Tuning a minibinder against an acylphosphatase

The target was an acylphosphatase from an unclassified member of the Spirochaetota, and the sequence used may be one domain of the protein.

Target sequence: MARRLILHGRVQGVCCRQYCSTYARNMGLSGAATNLYDGTVEVLLDTDDGIAIERYISALESNPRRVQFYGMIESIDSVDYTGAVRGDYRF

Starting binder, 78 residues: SPKFRAKLEALLSEPNLTVLKEFERNGHRYIIVQVDGEYYLANLDTGFVLPIQLESPDDIKDFLDDIDPEVVEEIMSQ

Predicted complex (target, then binder):
Amino acid sequence: MARRLILHGRVQGVCCRQYCSTYARNMGLSGAATNLYDGTVEVLLDTDDGIAIERYISALESNPRRVQFYGMIESIDSVDYTGAVRGDYRF
Amino acid sequence: SPKFRAKLEALLSEPNLTVLKEFERNGHRYIIVQVDGEYYLANLDTGFVLPIQLESPDDIKDFLDDIDPEVVEEIMSQ
């Protein structure tokens, strides 16, 4: 069981997938990030740990470690995910 | 621009400058350089210079796949 996040905002072409990867690595989470054709970024987290997922989302929104990111995340959608965890930018 | 050009000239004058990559994208010439352990992306045509975070030169390909330098230059411009 995994989690699917959809990041909305200025999120493509601005180091967002690297940003997502850096926080995931920092928290010991595996997954992938993919630029979608509608201008959003999809993040698949290979975990069902709800507490870890919420900490990850909070970190992306607040950027407490000042990780390089030139964009702006305006909102994050979160849903359970049962498919393969694949994407353009694996972590 | 004249502001960007001065910054590029200062960067290129650094005695410890290493050019790590040269490439063209969207009609502009770019370089990635390292100076004293710091990395920079520079637009040679406009003079725009962007400090970037890399762990090593091996990260350049993945970094460039996740950035559109023209978009970032527009965001960072006045």
């Amino acid at each position: 069981m995994a989690r699917r996040l959809i990041l909305h905002g200025r999120v493509q072409g601005v180091c967002c997938r690297q940003y997502c990867s850096t926080y995931a690595r920092n928290m010991g989470l595996s997954g992938a990030a993919t630029n979608l054709y509608d201008g959003t970024v999809e993040v698949l987290l290979d975990t069902d740990d709800g507490i870890a997922i919420e900490r990850y989302i909070s970190a992306l929104e607040s950027n407490p470690r000042r990780v390089q990111f030139y964009g702006m995340i305006e909102s994050i959608d979160s849903v359970d995910y049962t498919g393969a965890v694949r994407g353009d930018y694996r972590f | 621009s004249p502001k960007f050009r001065a910054k590029l000239e200062a960067l290129l004058s650094e005695p410890n400058l290493t050019v790590l990559k040269e490439f063209e994208r969207n009609g502009h010439r770019y370089i990635i350089v390292q100076v004293d352990g710091e990395y920079y992306l520079a637009n040679l045509d406009t003079g725009f210079v962007l400090p970037i975070q890399l762990e090593s030169p091996d990260d350049i390909k993945d970094f460039l796949d996740d950035i559109d330098p023209e978009v970032v230059e527009e965001i960072m411009s006045q």

The target site included a loop running from Gly13 through Val14 to Cys15, followed by the helical residues Cys16, Arg17 and Gln18. Another loop supplied Gln68 and Tyr70, and a strand supplied Arg10. All structures and binding outcomes here were computed, not measured. Each variant was built from the best design so far, the incumbent, and compared with it.

The first variant put glutamine in place of the binder's Glu55, which formed a salt bridge with target Arg25, and valine in place of Ile67, which rested against target Cys15 and Tyr70. Carrying these mutations, the binder was improved in predicted binding and became the incumbent. Gln55 had no steady partner, Val67 kept only Cys15, and binder Gln53 lost a hydrogen bond to the backbone of target Gln68. These losses did not explain the gain, and neither mutation could be credited alone.

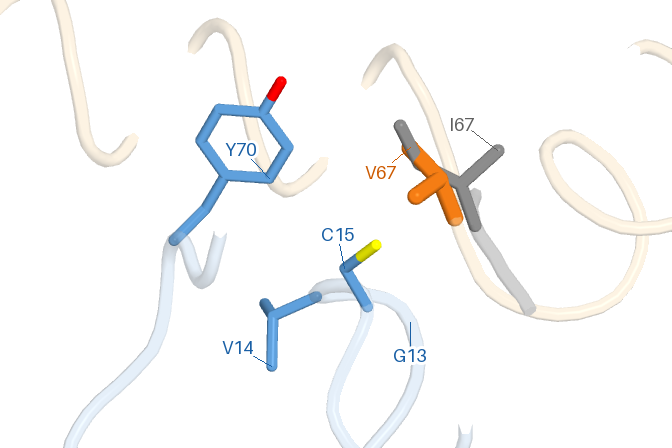
Valine in place of Ile67 near target Cys15 and Tyr70, with the old side chain gray, the new one orange and target residues blue. The close-ups each come from a single predicted structure, whose polar contacts are dashed; the discussion ignores those that don't recur across predictions.

Next came phenylalanine in place of Val72 and methionine in place of Ile75, in the binder's third helix. The old residues leaned on target Tyr70 and Arg10, respectively. The variant was probably a far weaker binder than the incumbent, as no reliable complex was predicted. A ring may have been too bulky beside Tyr70, though the flexible methionine could have contributed.

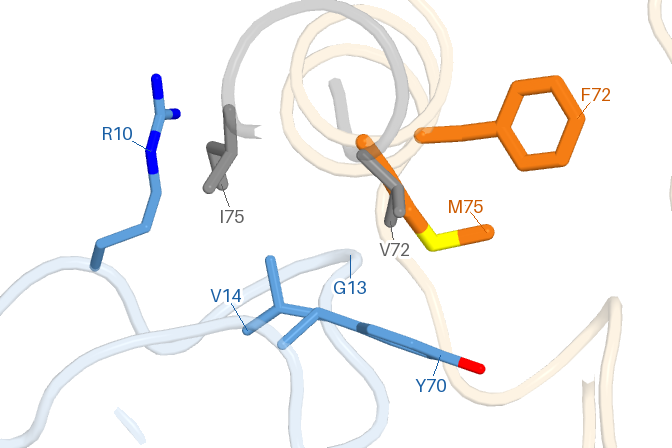
Phe72 and Met75, overlaid on the earlier pose, with target Arg10, Gly13, Val14 and Tyr70.

Alanine then went in place of both Pro51 and Val72. In the incumbent, this strand proline only grazed target Gln68 and Tyr70, while the valine sat against Tyr70. Modeling suggested that the binder lost much of its affinity, and its placement became uncertain. Alanine would cover less of the tyrosine, and removing proline might have loosened the strand.

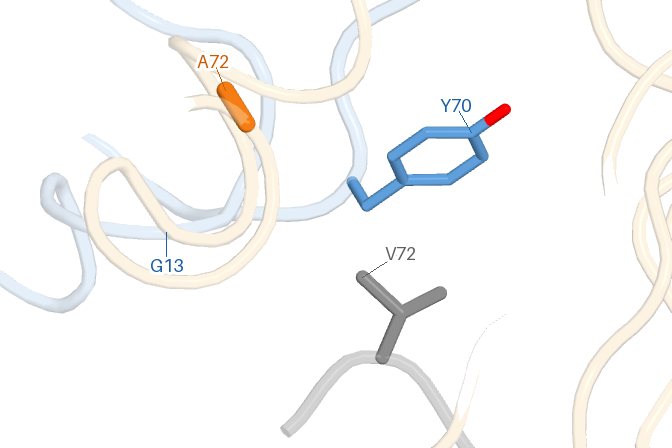
Ala72, overlaid on the earlier pose, with target Gly13 and Tyr70.

Another variant had tryptophan in place of Asp66 and isoleucine in place of Val72, Tyr70's neighbor. Asp66, in the binder's second helix, nestled against target Cys15, Arg17 and Gln18. Its backbone hydrogen-bonded to those of Val14 and Cys15, while its side chain bonded to the backbone of Arg17 and Gln18 and formed a salt bridge with Arg17. This binder was predicted to grip far worse, with no dependable pose. A carboxylate suits the exposed backbone NH groups at the start of a helix, a role tryptophan presumably could not fill.

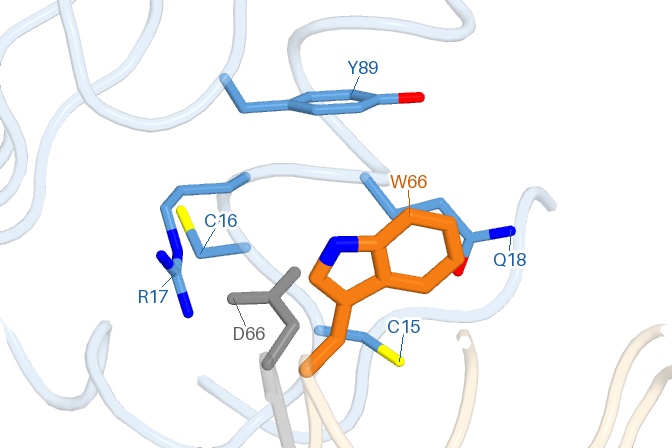
Tryptophan in place of Asp66, with target Cys15, Cys16, Arg17, Gln18 and Tyr89.

In the adjoining binder loop, isoleucine went in place of Val67, which touched target Cys15, and glycine in place of Asp68, whose backbone bonded to that of target Gly13. Predicted binding suffered badly, and the docking was unresolved. Glycine can make the same backbone bond, but its flexibility may have unsettled the loop.

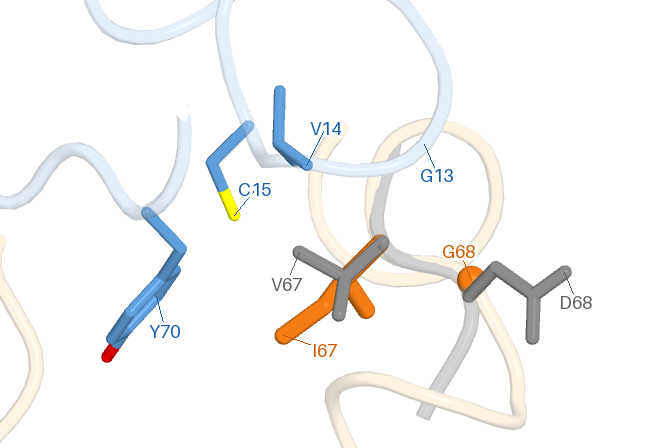
Ile67 and Gly68 with target Gly13, Val14, Cys15 and Tyr70.

Valine in place of Ile52, which brushed target Gln68 and Tyr70, was paired with arginine in place of Asp68, the partner of target Gly13. The mutations were about neutral for predicted affinity, so the incumbent stayed. Val52 remained peripheral, Arg68 kept the backbone bond and also lay against Gly13, and binder Val67 and Met76 picked up Tyr70. Tolerating a charge reversal suggested that position 68 worked mainly through its backbone.

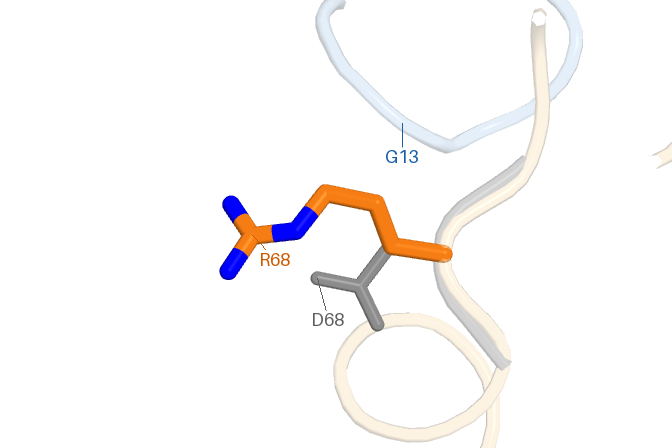
Arginine in place of Asp68 beside target Gly13.

The following variant carried leucine in place of Gln53, a loop residue that touched target Gln68 and bonded to it through the backbone, and glycine in place of Asp68, opposite target Gly13. It was severely impaired in modeled binding and had no trustworthy pose. Glycine at 68 had now accompanied two collapses, making it a suspect, though leucine was not cleared.

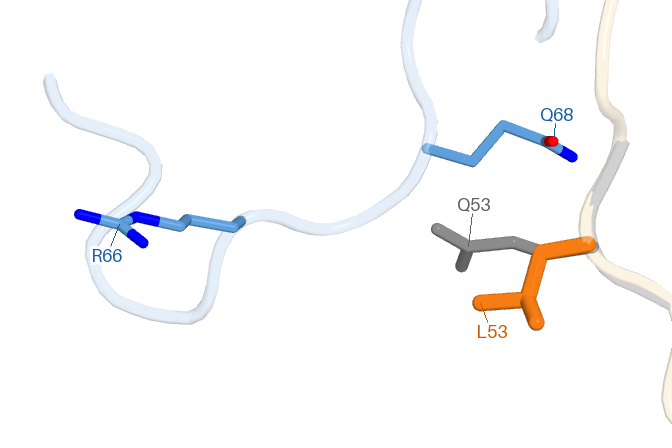
Leu53, overlaid on the earlier pose, with target Arg66 and Gln68.

Glutamine in place of Val67, on target Cys15, came with isoleucine in place of Val71, a helix residue that just reached target Val14. This was probably a much weaker binder, since the prediction could not place it with confidence. A longer, polar side chain may have fitted poorly into the nonpolar contact with Cys15.

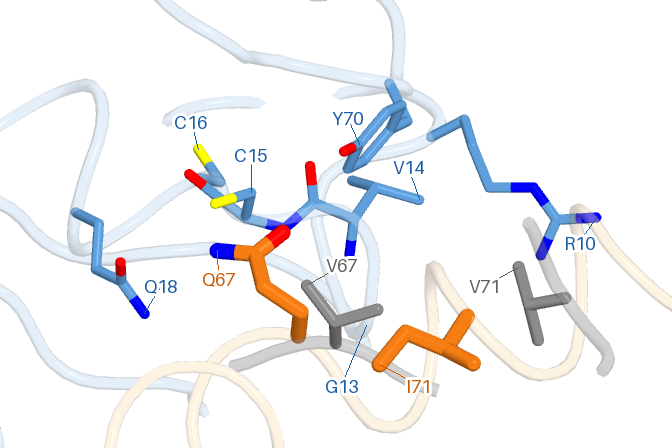
Gln67 and Ile71, overlaid on the earlier pose, with target Arg10, Val14, Cys15, Tyr70 and their neighbors.

Glutamate then went in place of both Pro51, lightly touching target Gln68 and Tyr70, and Asp62, whose backbone bonded to target Gln18. Modeling suggested a large loss of affinity and gave no convincing complex. Lengthening an aspartate was the milder change, so losing proline's rigidity seemed the likelier cause.

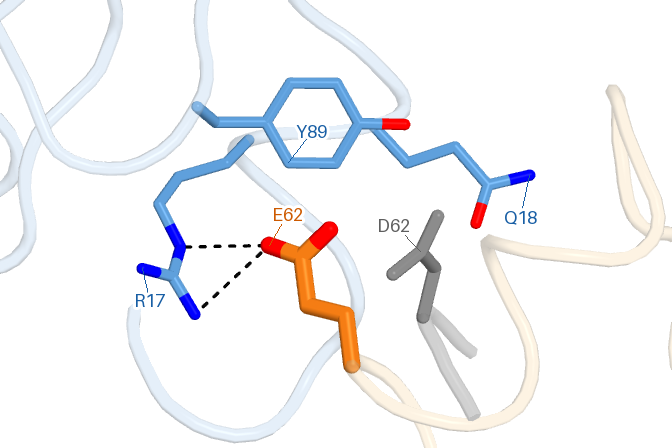
Glutamate in place of Asp62, with target Arg17, Gln18 and Tyr89.

Tyrosine in place of Asp66 and histidine in place of Asp68 changed the residues bonded to the target's Val14 to Gln18 stretch and to Gly13. The binder was expected to grip much worse, and no clear binding mode emerged. Like tryptophan, tyrosine probably could not replace a compact negative charge at the head of the target helix.

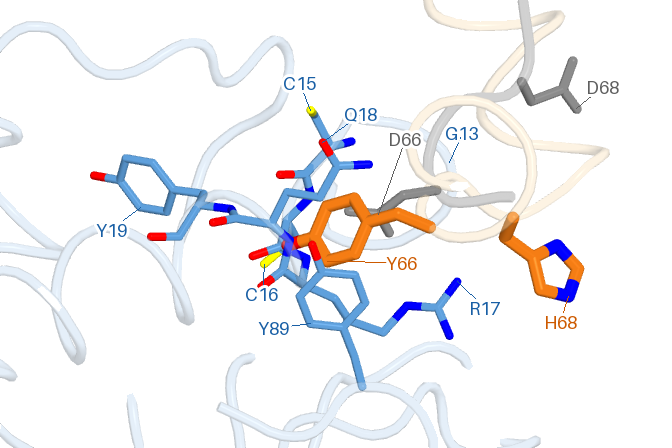
Tyr66 and His68, overlaid on the earlier pose, with target Gly13, Cys15 through Tyr19, and Tyr89.

The next variant had alanine in place of Ile52, at the fringe of target Gln68 and Tyr70, and serine in place of Gln53, which lay along Gln68. Computed binding suffered heavily, leaving the pose in doubt. Shortening both side chains may have removed support for this binder loop as well as contact with the target.

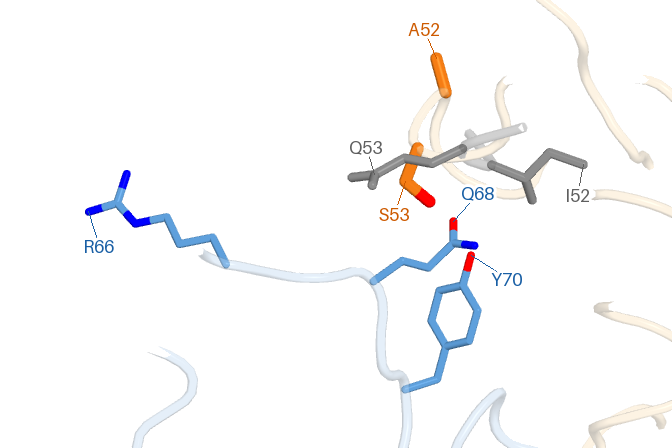
Ala52 and Ser53, overlaid on the earlier pose, with target Arg66, Gln68 and Tyr70.

Tyrosine in place of Leu50, a strand residue against target Tyr70, was combined with phenylalanine in place of Val67, against target Cys15. The pair sharply reduced predicted affinity. Yet Tyr50 still met Tyr70, and Phe67 reached both Cys15 and Tyr70. The contacts offered no explanation, although the added rings may have crowded the interface.

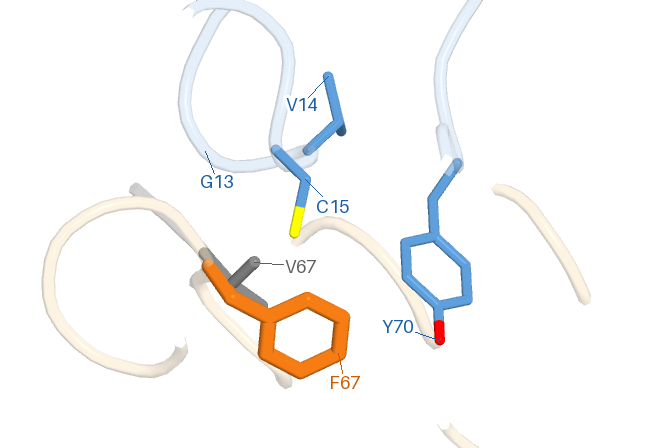
Phenylalanine in place of Val67, with target Gly13, Val14, Cys15 and Tyr70.

Serine then went in place of Asp66, the salt-bridge partner of target Arg17, and asparagine in place of Asp68, opposite target Gly13. The binder was greatly impaired in predicted binding. Both positions kept their backbone-to-backbone bonds, and binder Gln53 regained its bond to the backbone of target Gln68. Ser66, however, lost the packing, the salt bridge and the bonds to the Arg17 and Gln18 backbone. This was the clearest hint that the aspartate side chain itself mattered.

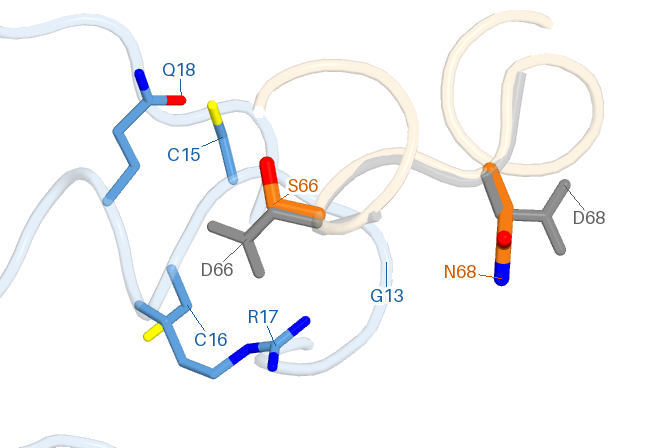
Ser66 and Asn68 with target Gly13 and Cys15 through Gln18.

Threonine in place of Val33, a strand residue with no steady target contact, accompanied isoleucine in place of Val67, on target Cys15. The variant was probably a weaker binder than the incumbent. Thr33 made no steady contact either, Ile67 added Tyr70, and binder Asp66 lost its backbone bond to target Val14. The larger residue may have nudged its neighbor, or threonine may have disturbed the fold.

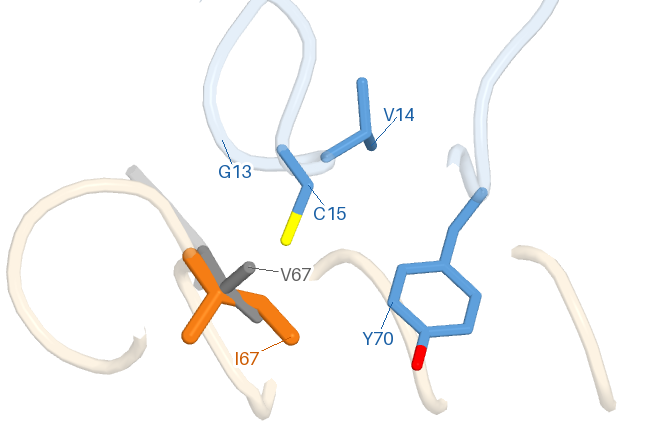
Isoleucine in place of Val67, with target Gly13, Val14, Cys15 and Tyr70.

Another pairing put threonine in place of Asp66, at the head of the target helix, and leucine in place of Asp68, by target Gly13. Modeling suggested that the binder lost a great deal of affinity, with no credible docking. Threonine, like serine, lacked the charge that appeared to anchor position 66, while leucine's share was unknown.

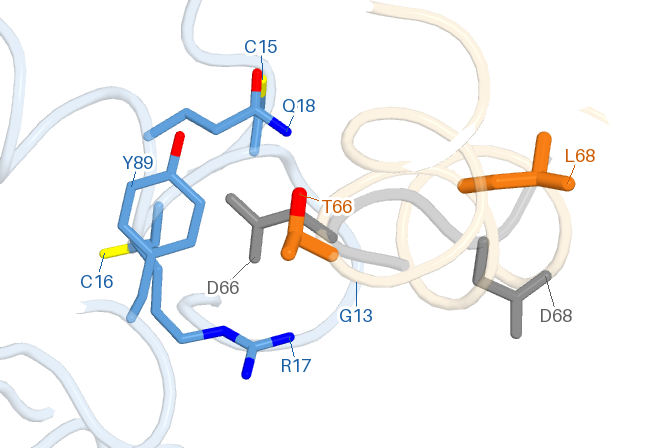
Thr66 and Leu68, overlaid on the earlier pose, with target Gly13, Cys15 through Gln18, and Tyr89.

Phenylalanine in place of Leu50 and histidine in place of Ile52 changed residues that, respectively, pressed on target Tyr70 and skimmed Gln68 and Tyr70. This binder was predicted to grip far worse and found no secure position. Both rings tried at 50 had now fared poorly, perhaps for lack of room, though neither was tested alone.

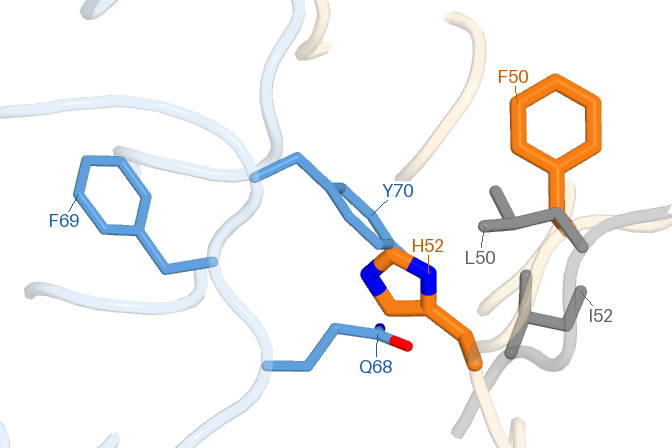
Phe50 and His52, overlaid on the earlier pose, with target Gln68, Phe69 and Tyr70.

Glutamate next went in place of both Gln53, which contacted target Gln68, and Asp62, bonded to target Gln18. Predicted binding was essentially unaffected, and the incumbent stayed. Both positions kept their contacts, and Glu62 also touched and hydrogen-bonded to target Tyr89. Their backbone bonds probably made them forgiving, and the tolerance of Glu62 pointed further toward position 51 in the earlier double-glutamate variant.

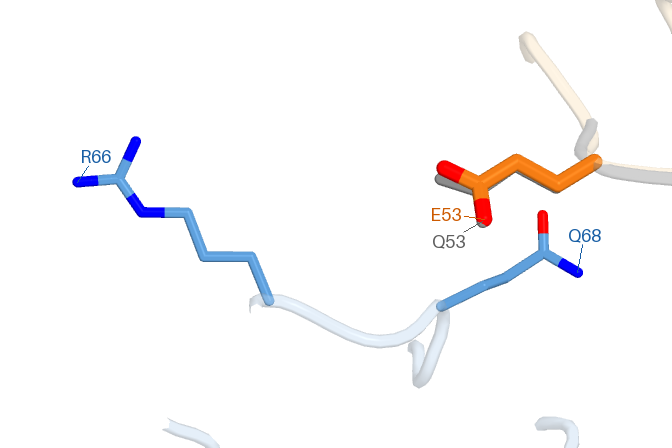
Glutamate in place of Gln53, with target Arg66 and Gln68.

Methionine in place of Phe63, in the second helix, and threonine in place of Val72 altered residues that both rested on target Tyr70. The mutations greatly reduced modeled affinity, and the complex could not be reliably predicted. Losing a ring and adding a hydroxyl may have weakened the nonpolar cradle around that tyrosine.

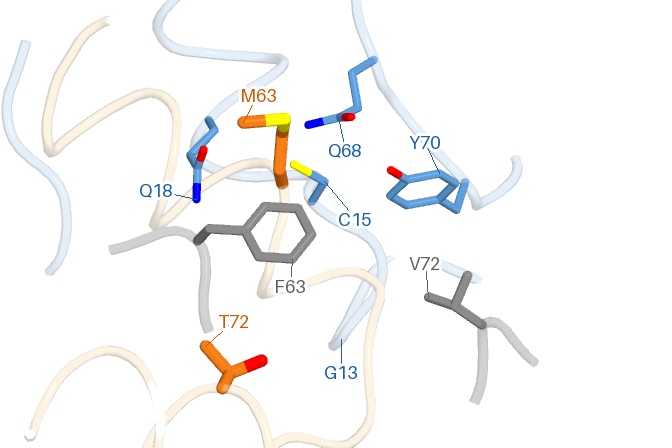
Met63 and Thr72, overlaid on the earlier pose, with target Gly13, Cys15, Gln18, Gln68 and Tyr70.

Phenylalanine in place of Gln53, alongside target Gln68, was joined by tyrosine in place of Phe63, against target Tyr70. Carrying these mutations, the binder was improved in predicted binding and became the incumbent. Phe53 kept the backbone bond to Gln68 but no longer packed against it. Tyr63 touched Cys15 and Tyr70 and hydrogen-bonded to the latter, and binder Met76 also settled against Tyr70. Keeping the ring while adding a polar partner plausibly helped, although the two mutations were never separated.

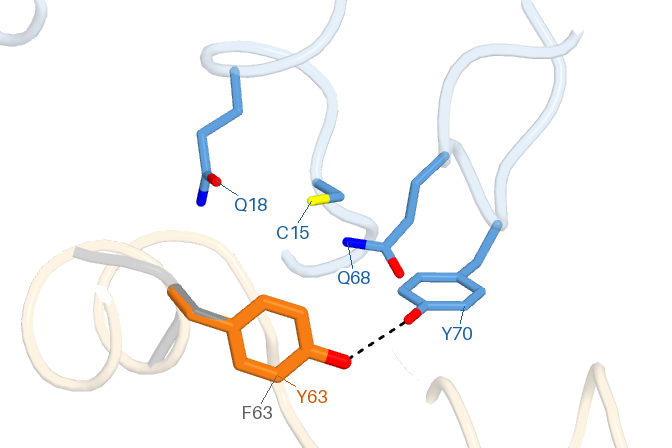
Tyrosine in place of Phe63, with target Cys15, Gln18, Gln68 and Tyr70.

That design was the best overall. With Phe53, Gln55, Tyr63 and Val67, it had a confidently modeled interface and was predicted to bind far better than the starting design.

Final sequence: SPKFRAKLEALLSEPNLTVLKEFERNGHRYIIVQVDGEYYLANLDTGFVLPIFLQSPDDIKDYLDDVDPEVVEEIMSQ

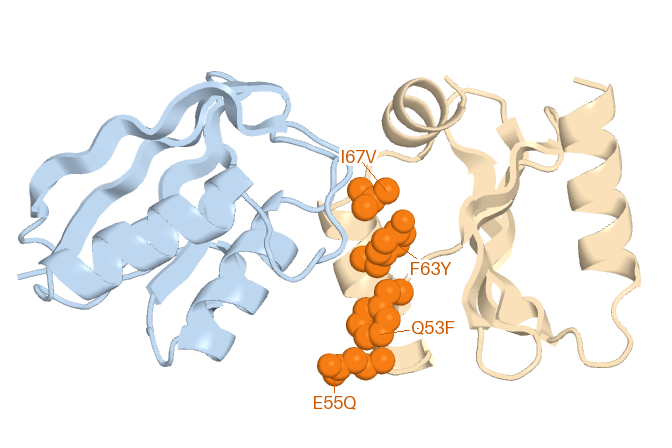
The whole final complex, with the target pale blue, the binder pale orange and side chains that differ from the start as orange spheres.

For this target, the predictions favored an aspartate at binder position 66, bonding to the backbone of target Cys16, Arg17 and Gln18 and pairing with Arg17's charge. Beside it they favored a compact valine at 67, against target Cys15. Around target Tyr70 they favored a close-fitting, largely nonpolar set of Leu50, Tyr63, Val67, Val72 and Met76, with Tyr63 adding a hydrogen bond, while Ile75 covered target Arg10. Binder positions 53, 62, 65 and 68 bonded through their backbones to target Gln68, Gln18, Arg17 and Gly13, and 53, 62 and 68 accepted some different side chains.

Because mutations always came in pairs, the warnings are inferences. The predictions argued against replacing the binder's Asp66, Val72 or Pro51, and against rings at 50, larger residues at 67 and glycine at 68.